Q: Let's start from the beginning. The target is a DUF2564 domain-containing protein, and the binder is an antibody Fv, a heavy and a light variable domain.
Target sequence: MTTRYDSSLQSQNSVSQAQNAVEKLHNAVSSALSHPTGQMIEQAHNRLAHTEQAVRQAGLAENRQAVELAEEMLAEEKSRLASLTSEEGKSNS
Starting design, heavy then light chain: VH: QVQLVQSGAEVKKPGASVKVSCKASGYTFTNYPITWVRQAPGQGLEWMGWIFPRLGKANYAQRLQGRVTMTTDTSTSTAYMELRSLRSDDTAVYYCARLVVTKGDFFDVYLDPWGQGTLVTVSS VL: DIQMTQSPSSLSASVGDRVTITCRASQSVGRYLNWYQQKPGKAPKLLISAASRLQSGVPSRFSGSGSGTDFTLTISSLQPDDFATYYCQQSYSSPLTFGQGTKLEIK

Computed backbone of the complex, before any changes:
């Protein structure tokens, strides 16, 4: 029924989905930083995995400015989440 | 030689406040939440809450909400716990402990090390 | 809140005995279960994290097992230094909760 708009709508939807996923990831990371329990940490990492997939999918879209923003926001959330775990001394071995 | 060193014992009257300090050394203070746990004489361990120094954000046990404030001073690597409106049943040893999260094959969340404890006695 | 129930509350045992302490959670905590040892007048000391991960410097006679709701701390051959109170603690959800403790006395 709407197939003649599908590729343009899919490109717009893909970027919108990545932006929404980053927003949900931000909320999950904020929750884990506030409540660093096993439950919250696992939920944030599951969100991260889903968001990485969504941003990778959006990376094929023509709107590079919106994709680059989502990539930057994803990288920031990864850094925020990583700050919770004690991995800094391990690689220094 | 990660260690937490707490302030000395306190004797307080009901209605007063107490502020216990916990100085951290041997690790990056801002990377780990500081957790507060208390133990009434002859009793078990009660989680009071924690504060993540990087965020300055604290979360408290529901029973203590409104009476407890947790803060940090990152320039001195020191955490503080203040308990207000003291009652006789607040008599306890108060511990700080570092919350550690590690990642390997699976996540691990635990308390290590603990401070030596601070006895707070609330009596008339 | 997740309630943690230890059994027994206290026990007496002889040097060389195998000692088993159990911990039951009121709902699943996955593997997010820690064991602490506390001697009189001292702060708790972490023995085991993630149900079974023995901490550095802890004697190998200590072991932990379980997942979900049922957990066990075992001391395979009791030594005089093991006289203490043992606490389990879940780290799956807030508030972090401890078992009521098991006081181990050596005969």
């Amino acid at each position: 029924m709407t197939t003649r708009y599908d590729s343009s709508l899919q490109s717009q939807n893909s970027v919108s989905q990545a932006q929404n996923a980053v927003e949900k990831l931000h909320n999950a990371v904020s929750s884990a930083l506030s409540h660093p329990t096993g439950q919250m940490i696992e939920q944030a990492h599951n969100r991260l995995a889903h968001t990485e997939q969504a941003v990778r999918q959006a990376g094929l879209a023509e709107n590079r400015q919106a994709v680059e923003l989502a990539e930057e926001m994803l990288a920031e959330e990864k850094s925020r989440l990583a700050s919770l775990t004690s991995e800094e001394g391990k690689s220094n071995s | 030689q990660v260690q937490l060193v707490q302030s000395g014992a306190e004797v307080k009257k009901p209605g007063a406040s107490v502020k216990v300090s916990c100085k951290a050394s041997g690790y990056t203070f801002t990377n780990y939440p500081i957790t507060w746990v208390r133990q009434a004489p002859g009793q078990g361990l009660e989680w009071m809450g924690w504060i993540f120094p990087r965020l300055g954000k604290a979360n408290y046990a529901q029973r203590l909400q409104g009476r407890v404030t947790m803060t940090t001073d990152t320039s001195t690597s020191t955490a503080y716990m203040e308990l207000r409106s003291l009652r006789s049943d607040d008599t306890a040893v108060y511990y700080c402990a570092r919350l550690v999260v590690t990642k390997g094959d699976f996540f691990d969340v635990y308390l290590d090390p603990w401070g030596q404890g601070t006895l707070v006695t609330v009596s008339s | 809140d997740i309630q943690m129930t230890q059994s027994p509350s206290s026990l007496s045992a002889s040097v060389g005995d195998r000692v088993t302490i159990t911990c039951r959670a009121s709902q699943s905590v996955g593997r997010y279960l820690n064991w602490y040892q506390q001697k009189p007048g001292k702060a708790p000391k972490l023995l085991i994290s993630a149900a079974s991960r023995l901490q550095s410097g802890v004697p190998s006679r200590f072991s932990g097992s379980g997942s979900g709701t049922d957990f066990t701390l075992t001391i395979s051959s009791l030594q005089p230094d093991d006289f203490a109170t043992y606490y389990c603690q879940q780290s799956y959800s807030s508030p972090l909760t401890f078992g009521q403790g098991t006081k181990l006395e050596i005969k």
How does this design sit on the target?

A: Residues are numbered sequentially along each chain. The predicted site is a helix ending around L33 and S34, a loop from H35 to T37, a helix running through G38, I41, E42 and H45, and a second patch from S83 to G89. The heavy chain covers most of it. In CDR-H2, W50 packs on H35, P36 and T37, while F52 and L55 press on L33, K57 hydrogen-bonds S34 and N59 reaches H35. In CDR-H3, L99 packs on P36, V101 on I41 and L84, and F107 on I41 and H45. Y32 in CDR-H1 meets S86 and E88. The light chain adds Y32 on G38 and E42, plus backbone hydrogen bonds from S91 and Y92 around T37, G38 and Q39. All of this, including every effect on binding, is inferred from modelled structures; no experiment has tested it.

Q: The first mutant pairs heavy K57N with light S94H. How does it do?

A: It is far inferior to the current lead by the score, so the starting design stays. K57 in CDR-H2 hydrogen-bonds S34, and S94 in CDR-L3 only grazes H35 and T37. With N57 and H94 the model finds no placement it trusts, so there are no new contacts to read. The two mutations came together, and neither can be blamed alone.

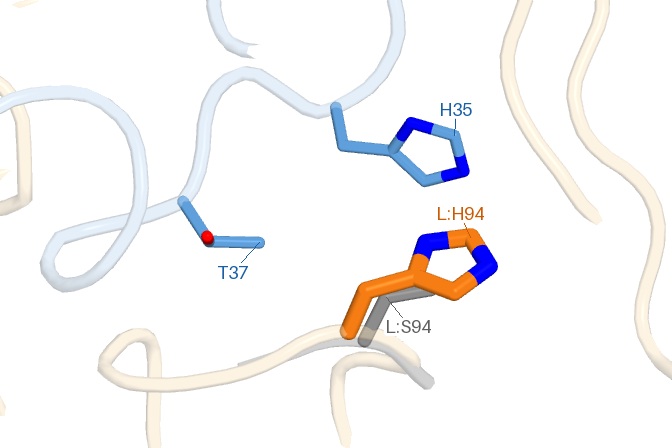
Light S94H, laid onto the earlier design's pose, near target H35 and T37, with the old side chain gray, the new one orange and the target blue. Throughout, dashed lines are the polar contacts of just the one model drawn; only those that persist from model to model count as bonds in the text.

Q: What about heavy Y32S with light Y92K?

A: The modelled interaction is essentially unchanged, and the lead is kept. Heavy S32 loses steady contact with S86 and E88, and heavy N59 lets go of H35. Light K92 keeps its backbone hydrogen bonds to T37, G38 and Q39, which depend little on the side chain, and still packs on Q39 though no longer on G38. Heavy F107 picks up E42, which may offset some of the loss.

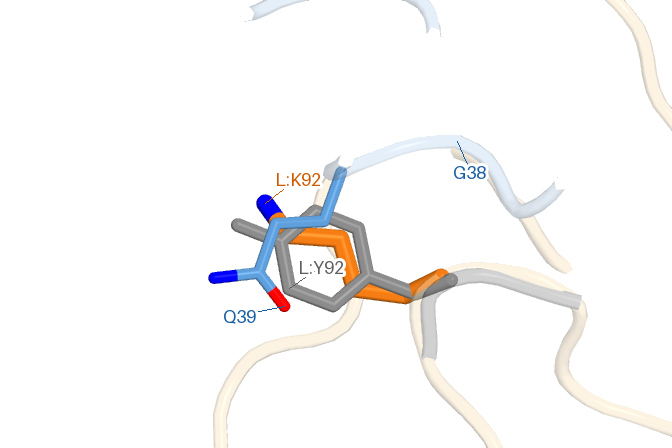
Light Y92K beside target G38 and Q39.

Q: Next come heavy K57N, heavy F107N and light Y32T together.

A: This mutant is less likely to bind, by the model, and is not carried forward. N57 still hydrogen-bonds S34, now at its backbone. The larger changes are elsewhere: N107 in CDR-H3 drops the packing on I41 and H45, and light T32 in CDR-L1 loses E42 and only skims G38. Heavy V100 and F106 gain contacts with G89, I41 and H45. Replacing two aromatic rings with small polar side chains probably costs more than those gains return, though the mutations aren't separated.

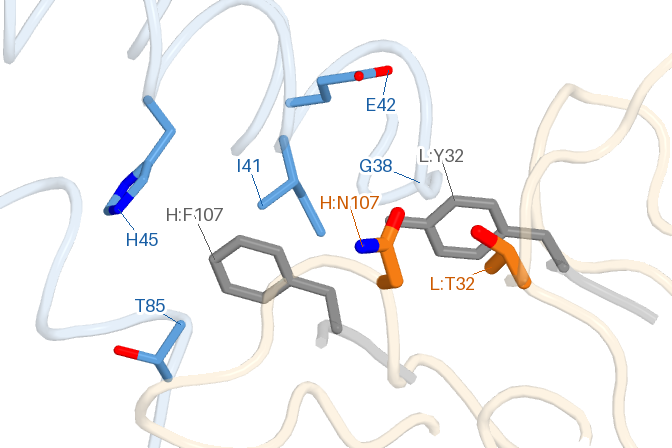
Heavy F107N and light Y32T around target G38, I41, E42, H45 and T85.

Q: And heavy F107D with light Y92R and light S93G?

A: The modelled interaction gets weaker, so the lead stands. R92 forms a salt bridge with E42 and keeps backbone hydrogen bonds to T37 and Q39, but the one to G38 goes. G93 barely meets T37. D107 gives up I41 and H45 and sits near E42, another acid. Trading a ring for a negative charge there is a likely cost, one the new salt bridge doesn't visibly repay.

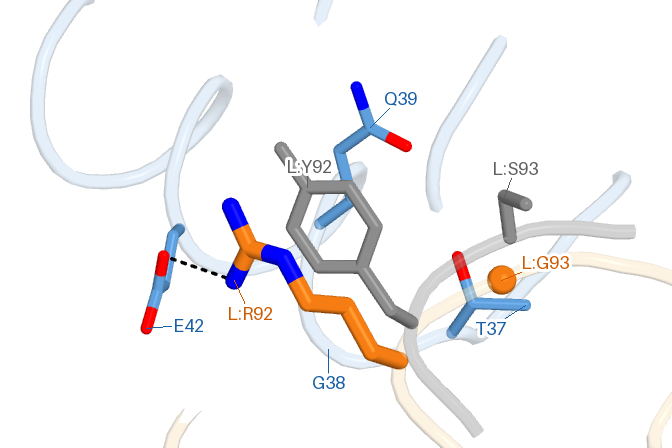
Light Y92R and S93G near target T37, G38, Q39 and E42.

Q: Now a single mutation, heavy K57Q.

A: It is superior by the score, and Q57 joins the current lead. The contacts don't explain why. K57's hydrogen bond to S34 shrinks to a light touch, and V101 loses its backbone pairing with S86. Because the mutation stands alone, the predicted gain does belong to it, whatever its cause.

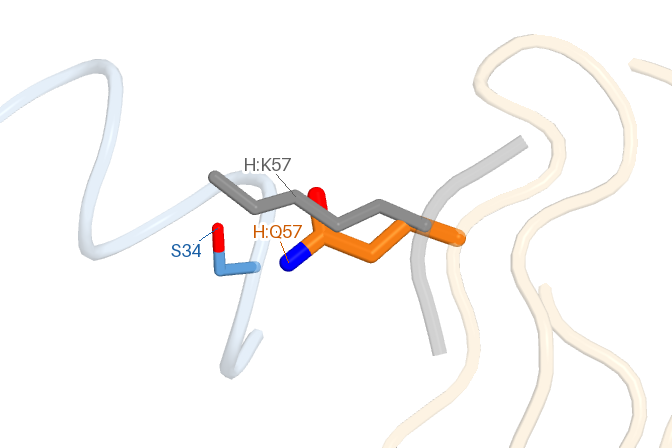
Heavy K57Q beside target S34.

Q: With Q57 in place, what do heavy R54Y, L55H and L99F do?

A: Together they are much less likely to bind, by the model, and the lead is unchanged. In CDR-H2, R54 hydrogen-bonds S83 and L55 packs on L33; in CDR-H3, L99 packs on P36. The mutant gets no dependable pose. One plausible factor is H55, a more polar side chain facing greasy L33, but the three mutations can't be told apart.

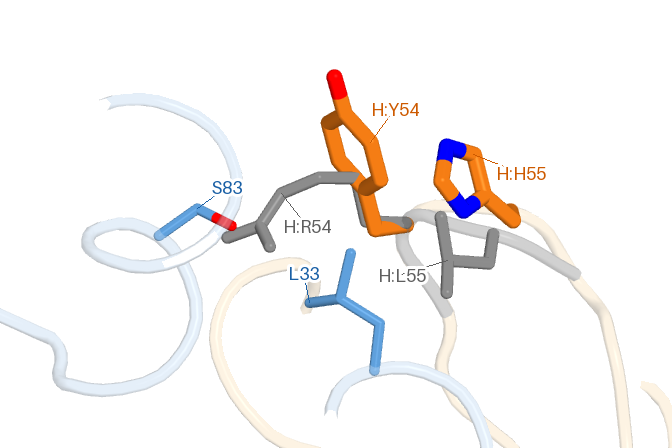
Heavy R54Y and L55H, laid onto the earlier design's pose, near target L33 and S83.

Q: Turning to the light chain: Y32M, S91D and Y92N.

A: The modelled interaction gets far weaker, and none of the three is kept. M32 still packs on G38 but loses E42 altogether. D91 keeps its backbone pairing with G38, and N92 keeps its backbone bonds to T37 and Q39 while its side chain no longer packs on G38 and Q39. Heavy P33, R54 and V101 gain contacts with L84, S83 and S86. The loss of both tyrosine side chains, aromatic and polar at once, is the likeliest cost.

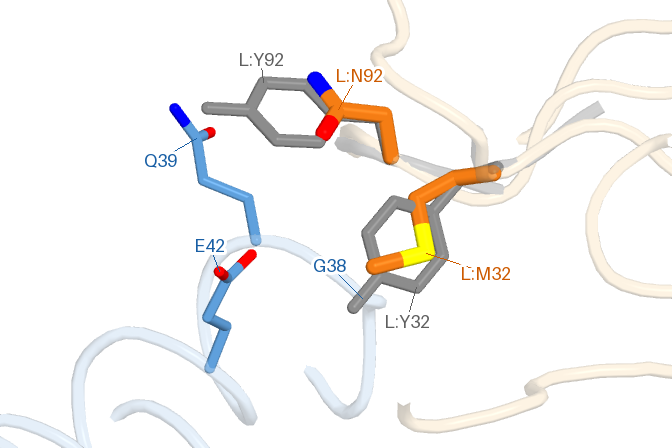
Light Y32M and Y92N around target G38, Q39 and E42.

Q: How about heavy Q57R with heavy V101N?

A: It is far inferior by the score, so Q57 and V101 remain. In the lead, V101 packs on I41 and T85, while Q57 only brushes S34. The mutant can't be placed with any confidence. Polar N101 is a poor match for greasy I41, which may contribute, but R57 changed at the same time.

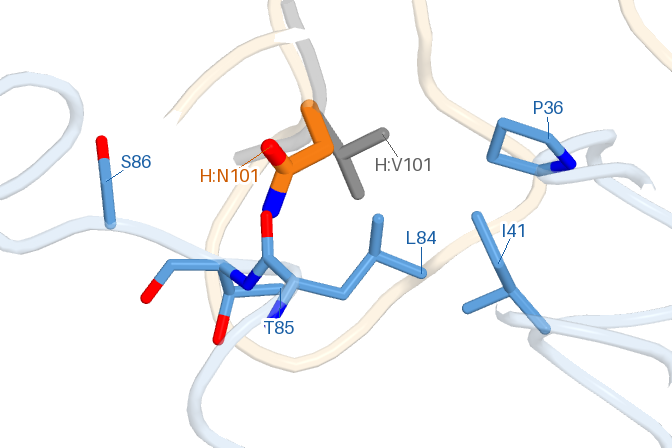
Heavy V101N, laid onto the earlier design's pose, near target P36, I41, L84, T85 and S86.

Q: Light S94E on its own?

A: In this lead it is much less likely to bind, by the model, and S94 stays. S94 has only faint contact with H35 and T37, and E94 leaves the model without a reliable pose. The contacts give no clear reason, but the result is isolated: in this background, the mutation alone is enough to spoil the prediction.

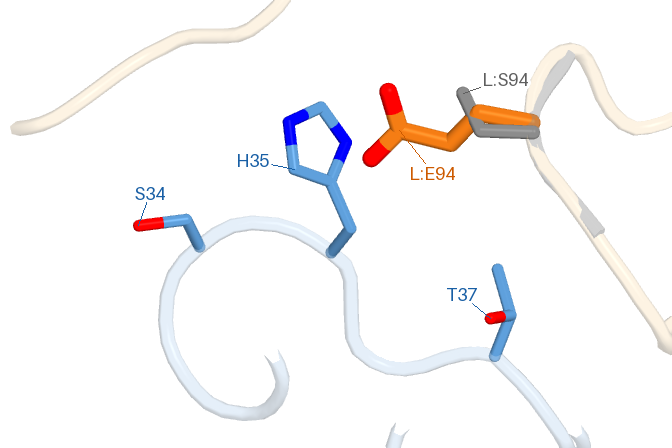
Light S94E, laid onto the earlier design's pose, near target S34, H35 and T37.

Q: And its neighbor, light S93D, also alone?

A: The modelled interaction gets far weaker, and S93 is retained. S93 lightly touches T37 and Q39, and with D93 no convincing pose emerges. The aspartate brings a negative charge to a spot held by a small neutral side chain, which may be what the model penalizes.

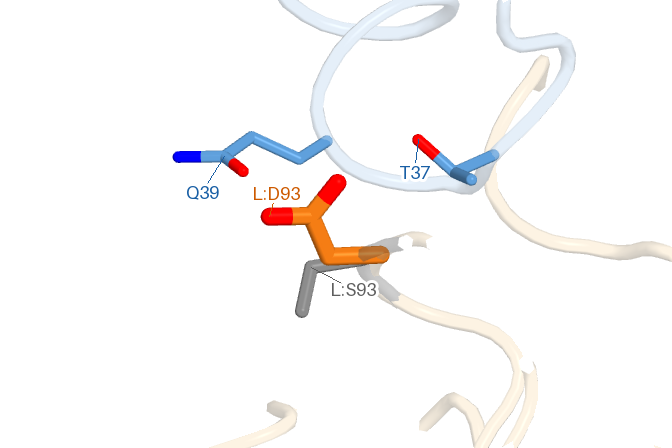
Light S93D, laid onto the earlier design's pose, near target T37 and Q39.

Q: Then heavy L55G, L99N and V109Y.

A: By the score this mutant is far inferior, and the lead holds. G55 loses L33, and N99 loses P36. Y109, deep in CDR-H3, does gain packing on P36 and T37 and a hydrogen bond to the backbone of P36. The likely problem is that two greasy contacts vanish, and Y109 doesn't make up for them.

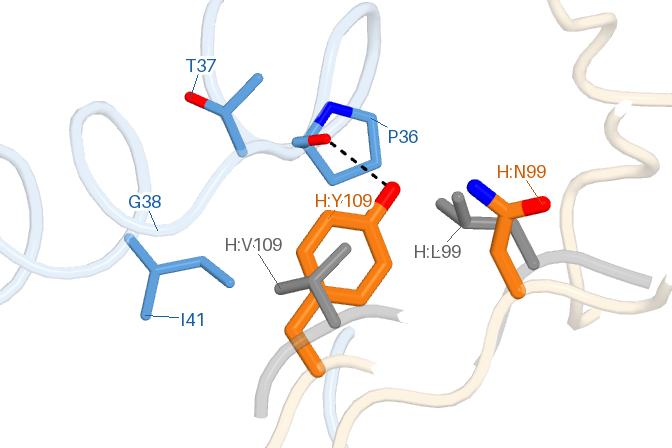
Heavy L99N and V109Y around target P36, T37, G38 and I41.

Q: Heavy R54K with heavy F107W?

A: This mutant is more likely to bind, by the model, so K54 and W107 join Q57 in the current lead. K54 gives up the hydrogen bond to S83 and only grazes it. W107 keeps I41 and H45 and adds T85, while P33 now packs on L84. The larger aromatic surface at 107 is a reasonable explanation, though R54K isn't tested separately.

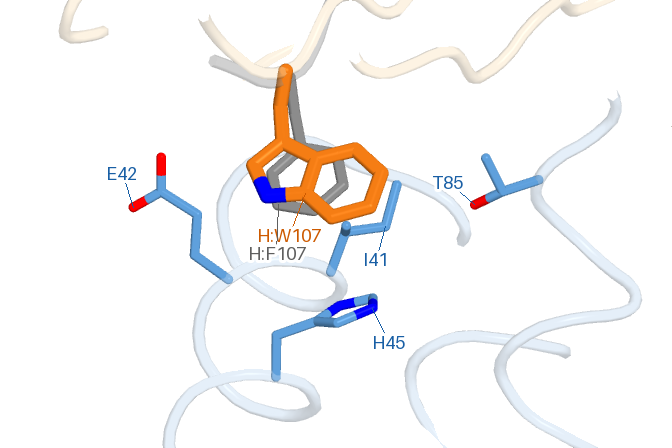
Heavy F107W near target I41, E42, H45 and T85.

Q: What follows from heavy Y32F, light Y32F and light S94R?

A: The modelled interaction gets weaker, and all three are dropped. Heavy F32 spreads over S86, E88 and G89, and R94 gains packing and a hydrogen bond on H35. But light F32, lacking the hydroxyl, keeps its packing and loses the hydrogen bond to E42. Heavy W50 also loses its bond to the backbone of S34, and P33 its hold on L84. Those lost contacts may outweigh the gains, with no single mutation isolated.

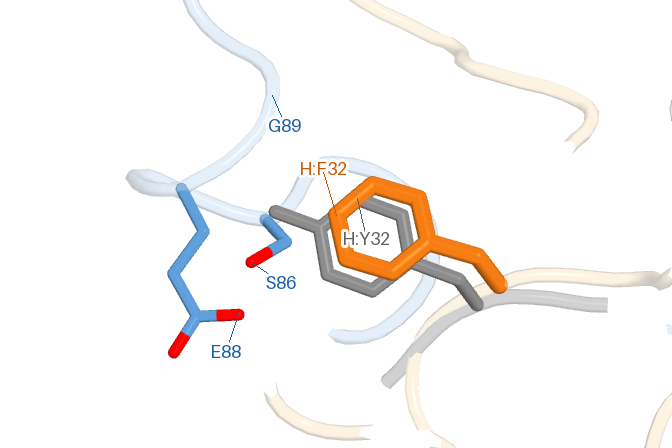
Heavy Y32F beside target S86, E88 and G89.

Q: Heavy Y32D, F52L and L99R?

A: Much less likely to bind, by the model; the lead is untouched. Y32 packs on S86, F52 on L33 and L84, and L99 on P36, and the mutant has no pose worth trusting. Charges at 32 and 99, where the lead makes packing contacts, are a plausible cause, but F52L is mixed in.

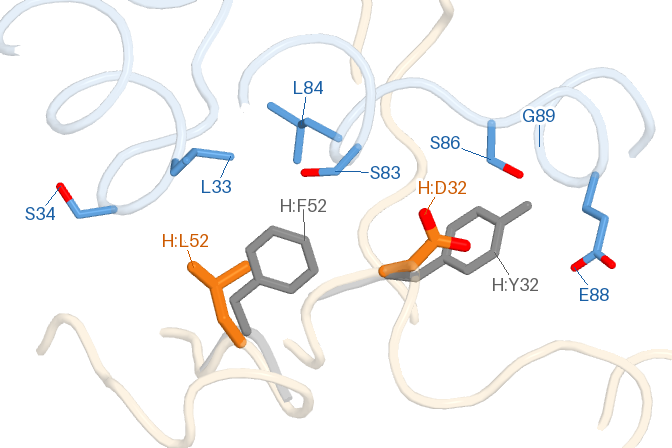
Heavy Y32D and F52L, laid onto the earlier design's pose, near target L33, S34, S83, L84, S86, E88 and G89.

Q: Now heavy P33I and T102R, with light S94E.

A: This one is superior by the score, and I33, R102 and E94 enter the current lead. I33 in CDR-H1 moves its packing from L84 to P36. R102 in CDR-H3 lightly touches T85, S86 and E88. E94 now hydrogen-bonds and packs on H35, unlike when it was tried alone in an earlier lead. F52 loses L84, and light Y92 loses its backbone pairing with G38. The new hold on H35 may help, but credit can't be divided among the three.

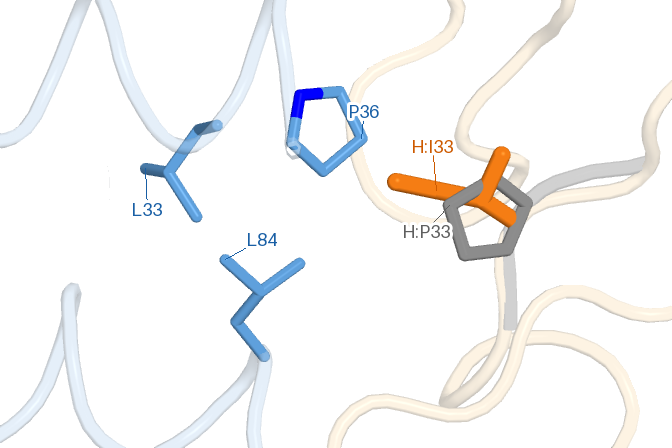
Heavy P33I near target L33, P36 and L84.

Q: On that lead, heavy Y32K with heavy L99F?

A: The modelled interaction gets weaker, so Y32 and L99 stay. K32 hydrogen-bonds the backbone of S86 in place of packing on it, and F99 still packs on P36. W107 gains T85 and light Y92 gains G38, while V101 loses its backbone pairing with S86. These contacts don't clearly account for the drop.

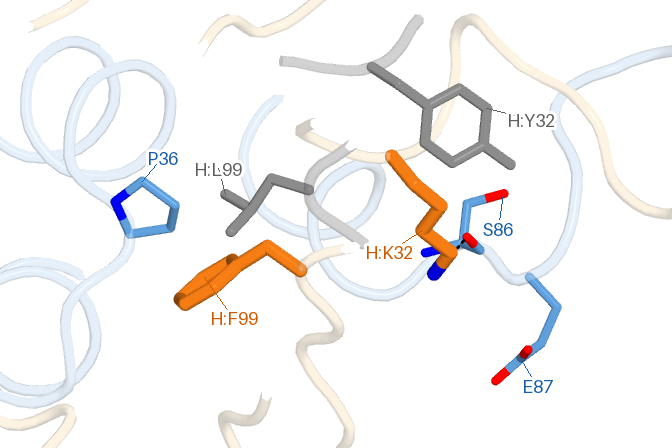
Heavy Y32K and L99F near target P36, S86 and E87.

Q: And heavy V100A, R102K and V109P, all in CDR-H3?

A: The mutant is inferior by the score, and the lead keeps its residues. K102 forms a salt bridge with E87, and V2, T28 and Y32 of the heavy chain gain contacts with G89, E88 and S86. Against that, A100 loses its light touch on S86, and V101 its backbone pairing there. P109 still only skims its neighbors. The gains would suggest the opposite result, so the contacts leave it unexplained.

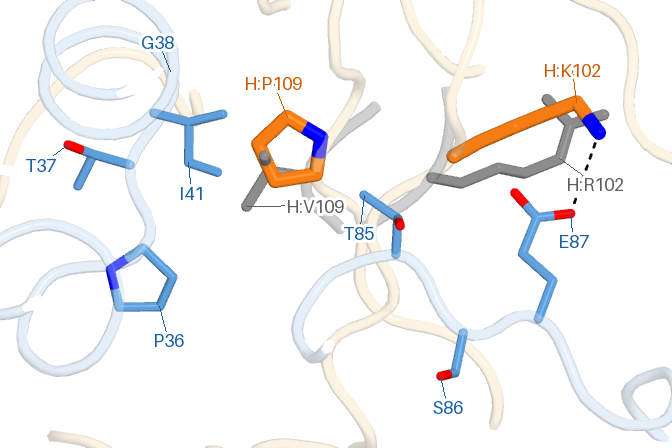
Heavy R102K and V109P around target P36, T37, G38, I41, T85, S86 and E87.

Q: Which design finishes best, and what does it teach?

A: The best is the lead carrying heavy P33I, R54K, K57Q, T102R and F107W with light S94E. The model ranks it far above the start.
Final design, heavy then light chain: VH: QVQLVQSGAEVKKPGASVKVSCKASGYTFTNYIITWVRQAPGQGLEWMGWIFPKLGQANYAQRLQGRVTMTTDTSTSTAYMELRSLRSDDTAVYYCARLVVRKGDFWDVYLDPWGQGTLVTVSS VL: DIQMTQSPSSLSASVGDRVTITCRASQSVGRYLNWYQQKPGKAPKLLISAASRLQSGVPSRFSGSGSGTDFTLTISSLQPDDFATYYCQQSYSEPLTFGQGTKLEIK

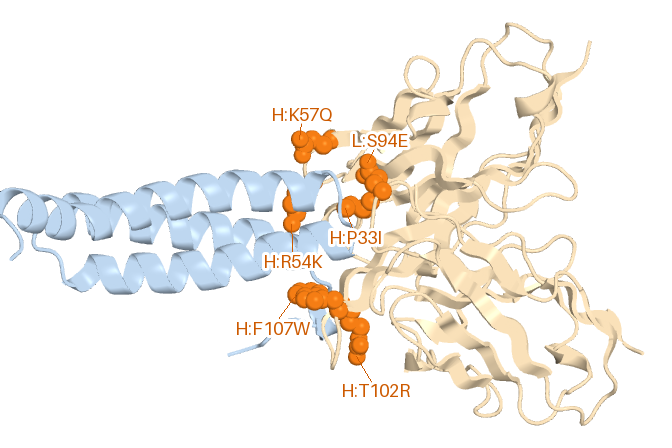
The whole final complex, target pale blue and binder pale orange, with the side chains that differ from the start as orange spheres.

Q: So what does this target want from a binder?

A: The predictions favor greasy side chains from the heavy chain over L33, P36 and I41: F52 and L55 on L33, L99 on P36, V101 on I41. Polar, charged or missing side chains at 55, 99 and 101 appear only in mutants that score far worse, always alongside other mutations. Position 107 favors a large aromatic ring on I41 and H45; N and D accompany losses there, W a gain.

On the light chain, Y32 suits G38 and E42 by both packing and hydrogen bonding, and T, M and F all appear in weaker mutants. Position 92 works largely through its backbone, so its side chain is more forgiving, though only lysine came through without a loss. Position 93 is best kept free of aspartate.

Elsewhere, doubt remains. Glutamine at heavy 57 is the one gain tied to a single mutation, yet its contacts don't explain it. Glutamate at light 94 fails alone but sits in the best design, so its value seems to depend on its surroundings. Heavy Y32 tolerates serine in one mutant, while F, D and K come with losses. Finally, an added salt bridge, to E42 or E87, isn't enough by itself to predict a better binder.